# An antibody Fv against ribosome-binding factor A

The target was ribosome-binding factor A from Fulvimarina manganoxydans, a protein involved in maturation of the small ribosomal subunit. The site was a largely helical surface where arginines lay among hydrophobic side chains.

Target sequence: MRDDMDRIETLIRSRIEEDFTNVPIVRVDVKPDTDEDGEDILWVRVIFDGQPADLDRRAVLKSIGRLRDVLEDIDVYDFPVISFASLADVHAASSA

Starting Fv: VH: QVQLQQWGAGLLKPSETLSLTCAVYGGSIINYFWSWIRQPPGKGLEWIGEISGVGLTVYNPSLKSRVTISVDTSKNQFSLKLSSVTAADTAVYYCARLHTGLDEDEEDNWGQGTLVTVSS VL: DVVMTQSPLSLPVTPGEPASISCRSSQSLLDSNGKTYLDWYLQKPGQSPQLLIYLASNRYSGVPDRFSGSGSGTDFTLKISRVEAEDVGVYYCMQNLHSLITFGQGTKVEIK

Predicted structure:
């Protein structure tokens, strides 16, 4: 278990909020895991209030690299695997 | 050099589902948005939607209820499904990787186009 | 939705003469990063569209210098300083600022 998960989660959320200004970011969930090859990864789930079209296309394209940059500044080399979910989609899944 | 090659059935009946596939050669499908664009005969270009390498989809609102764009990273391919077609869906359909303006060395790539005709 | 309006829609030209195509967007295409996301495409007869100009004024790789783009905000112009026979086709402006990409109606350039 990582002692620094609170710092990692705060850093990731801060970077995401900086990059995605056209839509409210509701929550960023970060979960450590390993991939099929045993390499360390971070599951990053960005929950936003809006439509996919509200997300900045260029920020989406750069998101993995930008998260890697801020994580490397604190010696975290886990690979971020990013997904985006609208708040409406999260609520729909809850009621199903 | 990135190249896009597309295929799919070219003749449909009303109410059927249009299904097209685009293969990406000479580059990875990851880290890009991949678009579908259509052009009715003698008319202008209409953007249908796009998918990113992380599976984020954005659709033209006028088509959203009928459109599904998918990516298969293992085959380096992405696809279009358009349900409940009518004669108004008759068009040449293009897959594309549109230039984003992020890098001057970035390529802009289009498939060869597929004419899809919906019989009356 | 950002509406893109081109004029003229039909442009007959004589080879060797200049040509000019106008494009207007319903919203500013200037992003907060200082870049203007307006692109120009040429679709030659029987071909897929090909990029000519990106970011309002930058020529795409391999595009001859007789093509130039200008404009800012909502008003844009594509110029061909000396039209050649190979320049015939339909020209489209396209905005690429938002995910909901939209095209102008097209301007058909043909030899008169």
């Amino acid at each position: 278990m990582r002692d620094d998960m609170d710092r990692i989660e705060t850093l990731i959320r801060s970077r995401i909020e900086e990059d995605f200004t056209n839509v409210p970011i509701v929550r960023v969930d970060v979960k450590p895991d390993t991939d099929e090859d045993g390499e360390d990864i971070l599951w990053v789930r960005v929950i936003f209030d809006g439509q996919p079209a509200d997300l900045d296309r260029r920020a989406v394209l750069k998101s993995i690299g930008r998260l890697r940059d801020v994580l490397e500044d604190i010696d975290v080399y886990d690979f971020p695997v990013i997904s985006f979910a609208s708040l409406a989609d999260v609520h729909a899944a809850s009621s199903a | 050099q990135v190249q896009l090659q597309q295929w799919g059935a070219g003749l449909l009946k009303p109410s059927e589902t249009l299904s097209l596939t685009c293969a990406v050669y000479g580059g990875s499908i990851i880290n890009y948005f991949w678009s579908w664009i259509r052009q009715p005969p003698g008319k202008g270009l209409e953007w249908i939607g796009e998918i990113s390498g992380v599976g984020l989809t954005v659709y033209n609102p006028s088509l959203k209820s009928r459109v599904t764009i998918s990516v298969d990273t293992s085959k380096n391919q992405f696809s279009l499904k358009l349900s409940s077609v009518t004669a108004a869906d008759t068009a040449v359909y293009y897959c594309a990787r549109l230039h984003t303006g992020l890098d001057e060395d970035e390529e802009d790539n289009w498939g060869q186009g597929t004419l899809v005709t919906v019989s009356s | 939705d950002v509406v893109m309006t081109q004029s003229p829609l039909s442009l007959p030209v004589t080879p060797g003469e200049p040509a000019s195509i106008s494009c207007r967007s319903s919203q500013s295409l200037l992003d907060s990063n200082g870049k203007t996301y307006l692109d120009w495409y040429l679709q030659k007869p029987g071909q897929s569209p090909q990029l000519l100009i990106y970011l309002a004024s930058n020529r795409y790789s391999g595009v001859p210098d007789r093509f130039s783009g200008s404009g800012s905000g909502t008003d844009f112009t594509l110029k061909i300083s000396r039209v050649e026979a190979e320049d015939v086709g339909v020209y489209y402006c396209m905005q690429n600022l938002h995910s909901l990409i939209t095209f102008g109606q097209g301007t058909k350039v043909e030899i008169k």

HC and LC mark the binder's heavy and light chains, each numbered sequentially; residues without a chain label belong to the target. All structures and outcomes here came from computational prediction, and none was measured at the bench.

In the starting model, HC Phe33 lay against Arg57, Val60 and Leu61, and HC Glu50 formed a salt bridge with Arg57. HC Leu102 and LC Tyr37 packed against Arg58. Each trial was compared with the working design, the best up to that point.

## Trial 1: HC Thr100Phe / LC Leu97Ile

The pair was predicted to bind better and became the working design. In CDR-H3, HC Phe100 kept threonine's Leu61 contact and backbone hydrogen bond to Arg58, and added packing against Arg57 and Arg58. Aromatic rings can lie well along arginine side chains, which may have helped. However, LC Ile97 and its CDR-L3 neighbors also gained backbone hydrogen bonds to these arginines, so the credit could not be divided.

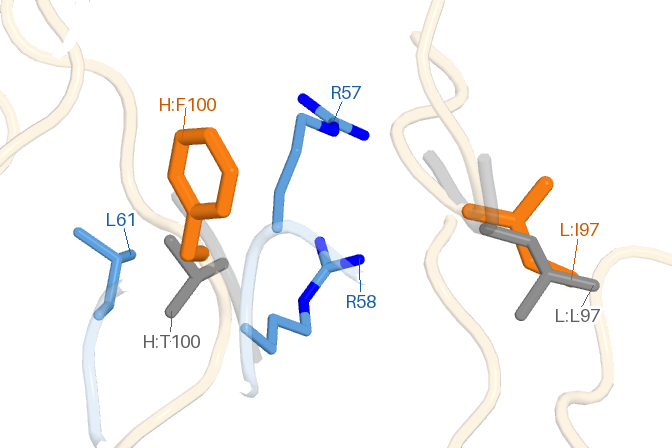
HC Thr100Phe / LC Leu97Ile beside Arg57, Arg58 and Leu61, with old side chains gray, new ones orange and target residues blue. Here and below, any dashes link polar atoms that lie close in one sampled model; the text counts only contacts that most of the models share.

## Trial 2: HC Leu56Gln

Predicted affinity fell, and leucine stayed. This CDR-H2 residue had packed against Leu55; glutamine instead lay against Phe84 and hydrogen-bonded to its backbone. A long polar side chain may have fitted this hydrophobic patch poorly.

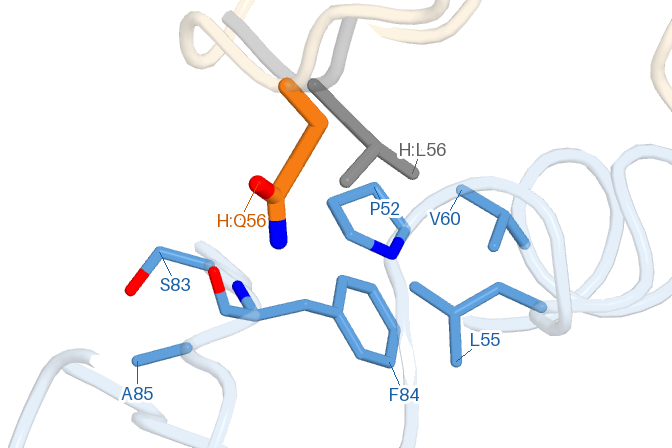
HC Leu56Gln near Pro52, Leu55, Val60 and Phe84.

## Trial 3: HC Val54Lys

The calculation favored this change, and it was kept. Valine in CDR-H2 had only grazed Ile82, and lysine only grazed Val81 and Ile82. Hydrogen bonds between CDR-L3 and the arginines rearranged, but the contacts offered no clear explanation.

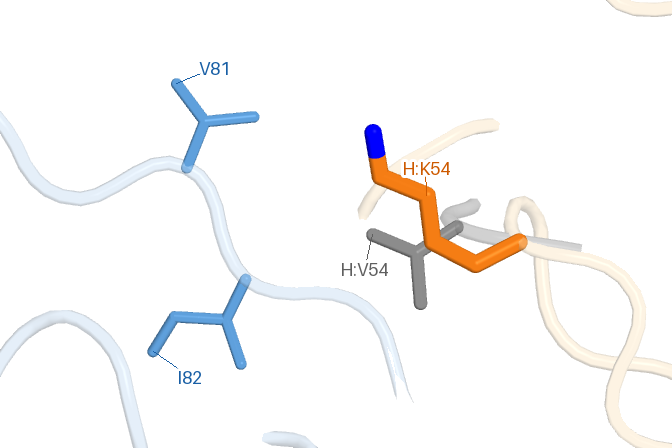
HC Val54Lys near Val81 and Ile82.

## Trial 4: HC Ser52Phe

Predicted affinity rose, and the change joined the working design. Serine in CDR-H2 had made no lasting contact, whereas phenylalanine reached Val60 and Phe84, probably filling a hydrophobic gap between helix and strand. CDR-H1 engaged too: HC Ile30 met Val81, while HC Asn31 met Ile64 and hydrogen-bonded to the Pro80 backbone.

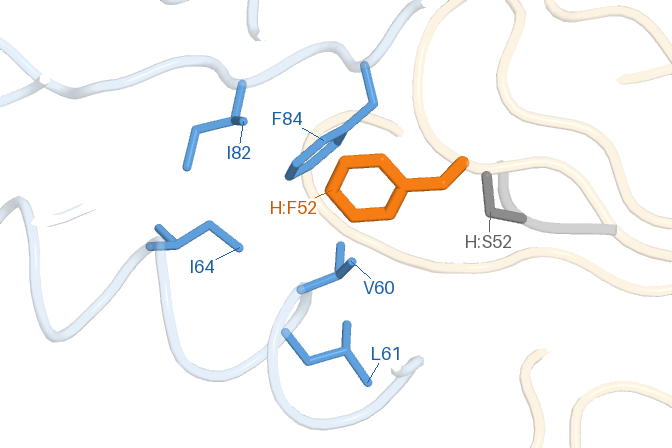
HC Ser52Phe among Val60, Leu61, Ile64, Ile82 and Phe84.

## Trial 5: HC Phe33Leu/Glu50Asn

This variant was predicted to bind worse and was dropped. HC Leu33 held Arg57 and Leu61 but lost the ring's contact with Val60. Neutral HC Asn50 gave up the salt bridge and scarcely reached Arg57. Either loss could have been responsible.

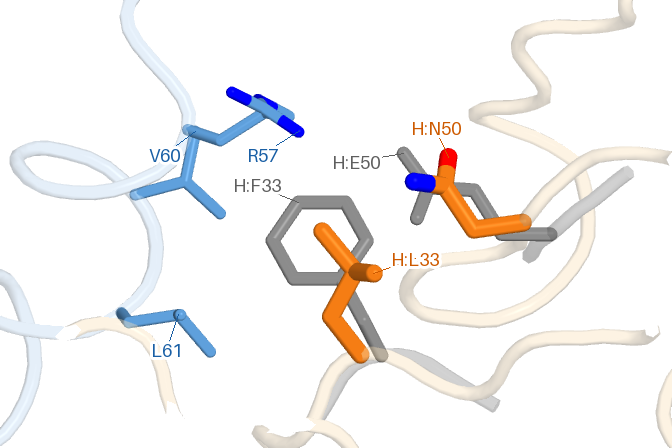
HC Phe33Leu/Glu50Asn beside Arg57, Val60 and Leu61.

## Trial 6: LC Thr36Asn

Predicted affinity was about the same, so the working design stood. Neither side chain at this CDR-L1 position made steady contact with the target.

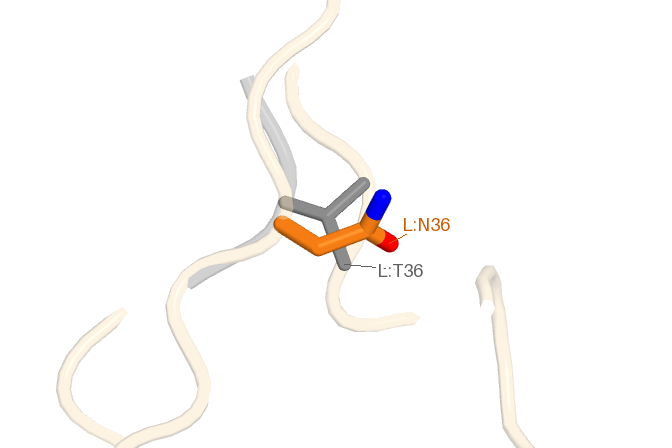
LC Thr36Asn, with no target residue close enough to draw.

## Trial 7: HC Thr57Phe/Phe100Pro

The calculation disfavored the pair, which was discarded. HC position 57 in CDR-H2 only brushed Pro52, before and after. HC Pro100 retained the backbone hydrogen bond to Arg58 but lost the side-chain packing against Arg57, Arg58 and Leu61. That seemed the likelier cause, although CDR-H2 also lost contacts with Phe48 and Ala53.

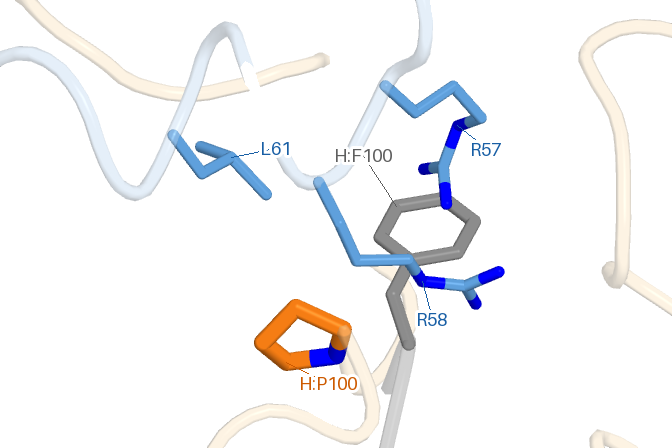
HC Phe100Pro beside Arg57, Arg58 and Leu61.

## Trial 8: LC Asn58Thr

The calculation showed no clear preference, and asparagine remained. This CDR-L2 position stayed out of the interface with either residue.

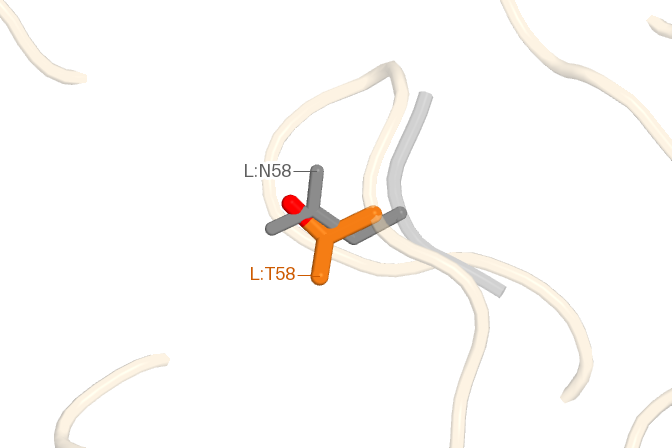
LC Asn58Thr, with no target residue within drawing range.

## Trial 9: HC His99Lys

Predicted binding was essentially unchanged, and lysine was not adopted here. Although next to HC Phe100, neither residue engaged the target.

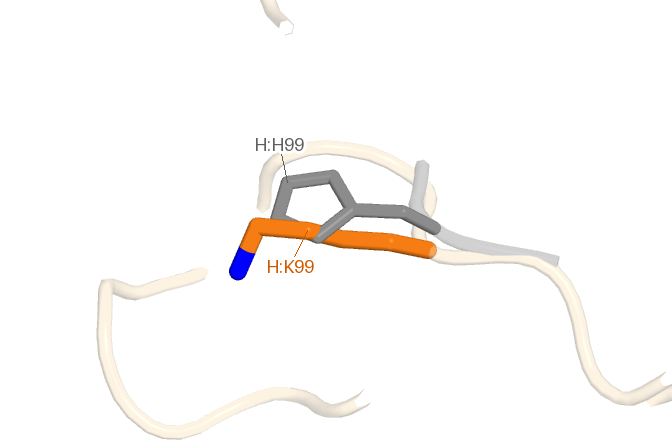
HC His99Lys, with no target residue near enough to show.

## Trial 10: LC Ile97Glu

Predicted affinity held level, and isoleucine stayed. Both residues merely brushed Arg58. The added negative charge formed no salt bridge, suggesting that this side chain mattered little.

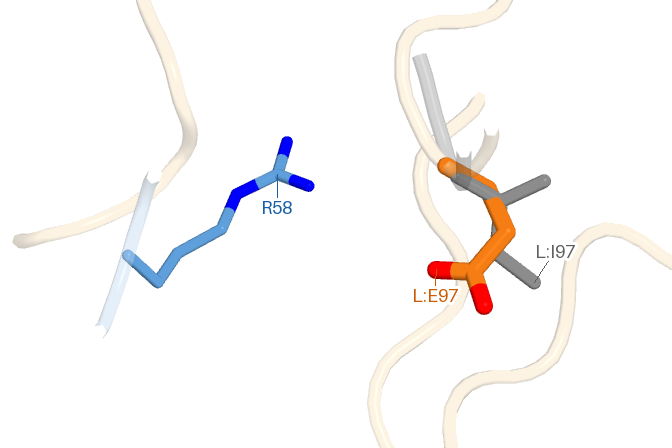
LC Ile97Glu near Arg58.

## Trial 11: HC Phe52Ser/Phe100Thr

This double reversion was predicted to bind far worse and was rejected. HC Ser52 lost Val60 and Phe84, while HC Thr100 kept Leu61 and its backbone hydrogen bond but no longer packed against the arginines. The CDR-H1 contacts gained in trial 4 also disappeared, consistent with HC Phe52 helping to seat that loop.

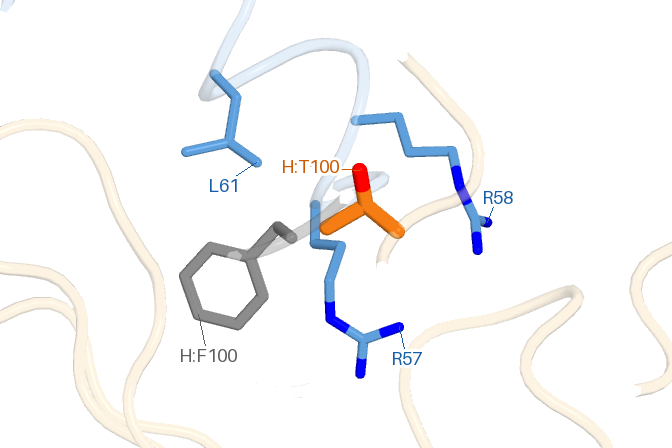
HC Phe100Thr beside Arg57, Arg58 and Leu61.

## Trial 12: HC Thr57Ile/Phe100His

The pair was neither favored nor disfavored by the calculation and was not kept. HC Ile57, like threonine, only skimmed Pro52. HC His100 lost packing against Arg58 but preserved its backbone hydrogen bond and the packing against Arg57 and Leu61. Another flat ring apparently could stand in for phenylalanine.

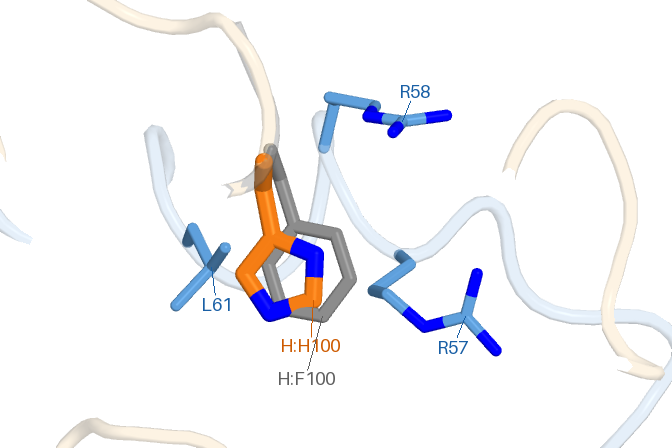
HC Phe100His beside Arg57, Arg58 and Leu61.

## Trial 13: HC Leu56Thr

Predicted affinity barely moved, so leucine was retained. By now it contacted Phe48, Pro52, Leu55 and Phe84. Threonine kept Pro52 and Phe84 and hydrogen-bonded to the Phe84 backbone. Glutamine had made that bond too, so threonine's compact shape and Pro52 contact may explain why it was tolerated, though the two were tried in different backgrounds.

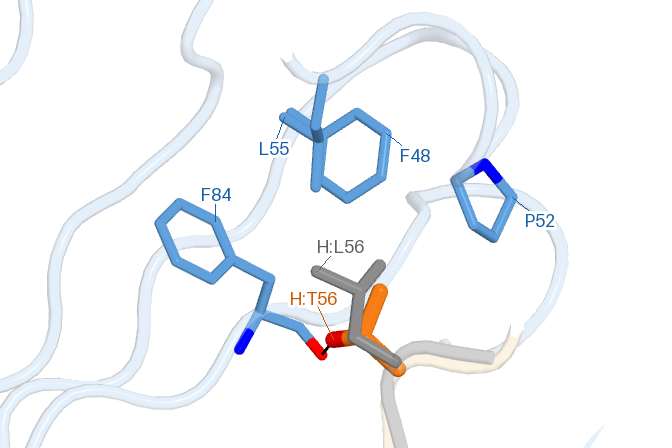
HC Leu56Thr among Phe48, Pro52, Leu55 and Phe84.

## Trial 14: HC Phe52Ser/Phe100Thr / LC Ile97Leu

Predicted affinity fell sharply, and the working design stood. The heavy chain lost the same contacts as in trial 11, while LC Leu97, like isoleucine, only grazed Arg58. The large drop with either light-chain residue pointed to the missing rings.

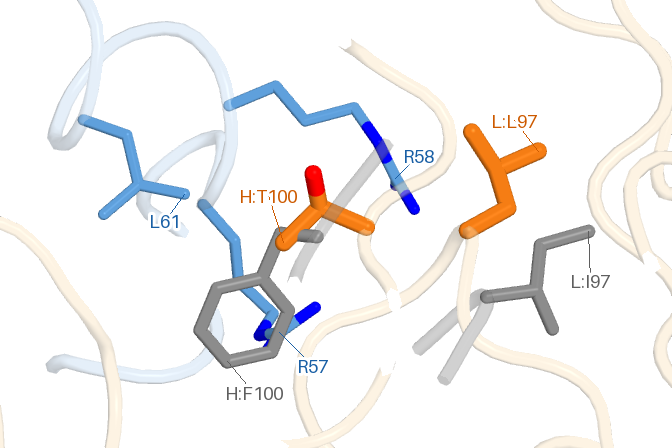
HC Phe100Thr / LC Ile97Leu beside Arg57, Arg58 and Leu61.

## Trial 15: HC Val58Asp

The variant was predicted to bind about as well and was set aside. Valine in CDR-H2 had covered Pro52 and Ala53; aspartate kept only Pro52. This position probably lay near enough to solvent to tolerate a charge.

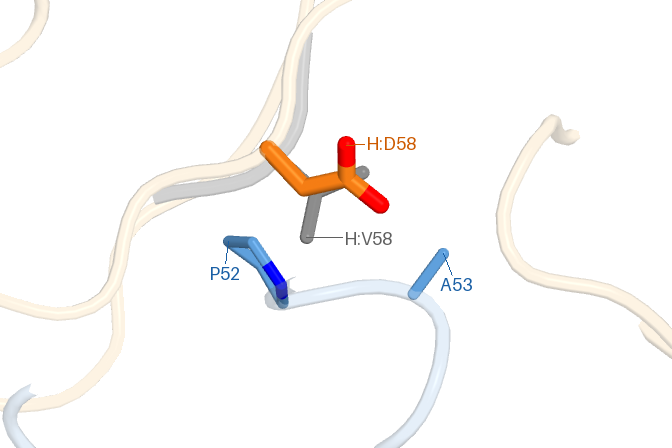
HC Val58Asp near Pro52 and Ala53.

## Trial 16: HC Asn31Leu/Tyr32Gln/His99Lys

The calculation favored this combination, and it became the working design. In CDR-H1, HC Leu31 kept the Ile64 contact and traded asparagine's hydrogen bonds with the Pro80 and Ile82 backbone for packing against Phe79, Val81 and Ile82. HC Ile30 lost Val81. HC Gln32, like tyrosine, hardly reached Leu61, and HC Lys99, which had made no difference alone, still contacted nothing steadily. Leucine's hydrophobic fit was the likeliest explanation, but it was not tested alone.

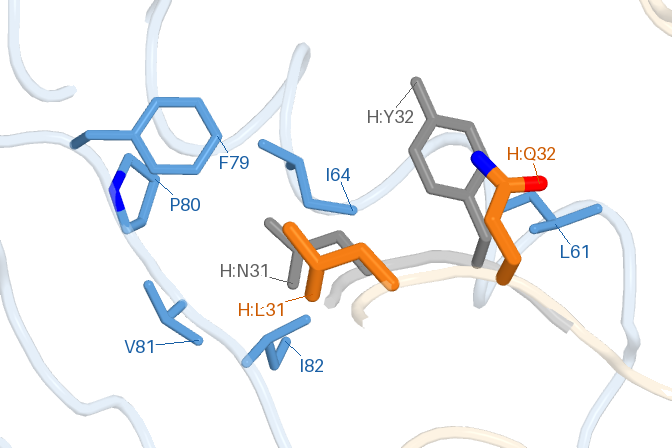
HC Asn31Leu/Tyr32Gln near Leu61, Ile64, Phe79, Pro80, Val81 and Ile82.

## Trial 17: HC Thr57Val/Phe100Glu

The pair was predicted to bind worse and was dropped. HC Val57 remained at the fringe of Pro52. HC Glu100 replaced the ring's packing against Arg57 and Arg58 with salt bridges, keeping Leu61 and the backbone hydrogen bond. Meanwhile LC His98, LC Ser99 and LC Ile101 lost their hold on Arg57. The charge pairing may not have repaid those losses and the cost of removing water from a carboxylate.

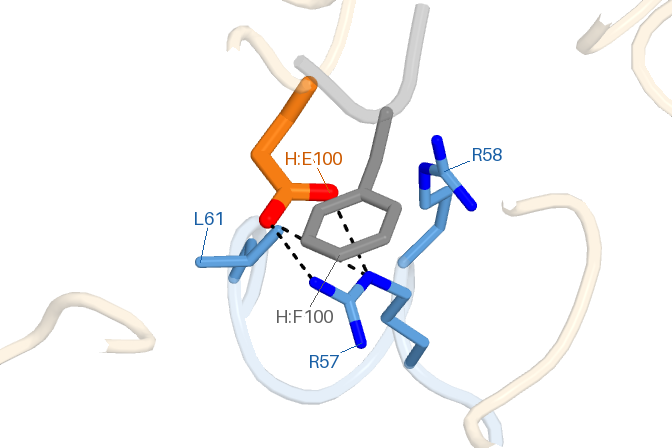
HC Phe100Glu beside Arg57, Arg58 and Leu61.

## The final design

The best design came from trial 16 and carried HC Asn31Leu/Tyr32Gln/Ser52Phe/Val54Lys/His99Lys/Thr100Phe / LC Leu97Ile. It was predicted to bind far better than the start, with a confidently modelled interface.

Final Fv: VH: QVQLQQWGAGLLKPSETLSLTCAVYGGSIILQFWSWIRQPPGKGLEWIGEIFGKGLTVYNPSLKSRVTISVDTSKNQFSLKLSSVTAADTAVYYCARLKFGLDEDEEDNWGQGTLVTVSS VL: DVVMTQSPLSLPVTPGEPASISCRSSQSLLDSNGKTYLDWYLQKPGQSPQLLIYLASNRYSGVPDRFSGSGSGTDFTLKISRVEAEDVGVYYCMQNIHSLITFGQGTKVEIK

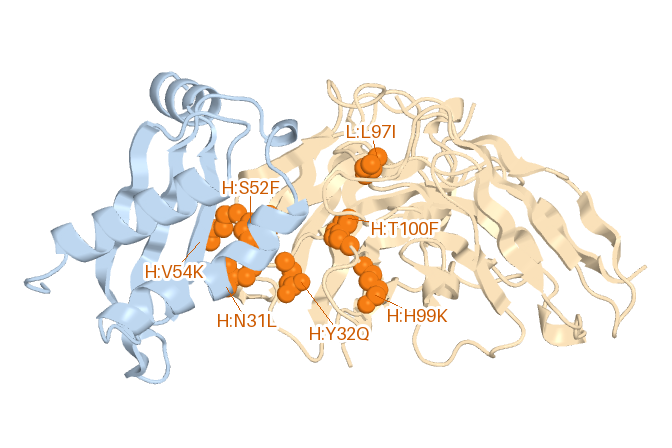
The final complex, with the target pale blue, the binder pale orange and side chains that differ from the start as orange spheres.

## What this target wants from a binder

The predictions favored hydrophobic coverage of the helix and adjoining strands. The clearest case was an aromatic ring at HC 52, against Val60, Ile82 and Phe84. Leucine at HC 31, against Ile64, Phe79, Val81 and Ile82, was favored as part of a combination. HC 56 accepted leucine or threonine, and lysine at HC 54 was preferred to valine for unclear reasons.

Around Arg57, Arg58 and Leu61, the calculation favored designs with a ring at HC 100, phenylalanine or histidine, and with HC Phe33 and the HC Glu50 salt bridge intact. HC Leu102, LC Tyr37 and CDR-L3 hydrogen bonds completed this modelled contact. Changes at LC 36, LC 58, LC 97, HC 58 and HC 99 made little predicted difference alone.

The predictions argued against removing both rings at HC 52 and HC 100, replacing HC Phe33 and HC Glu50 together, or placing glutamine at HC 56. Proline and glutamate at HC 100 were also disfavored, each alongside a change at HC 57. Even on this arginine-bearing surface, new salt bridges did not guarantee better predicted binding.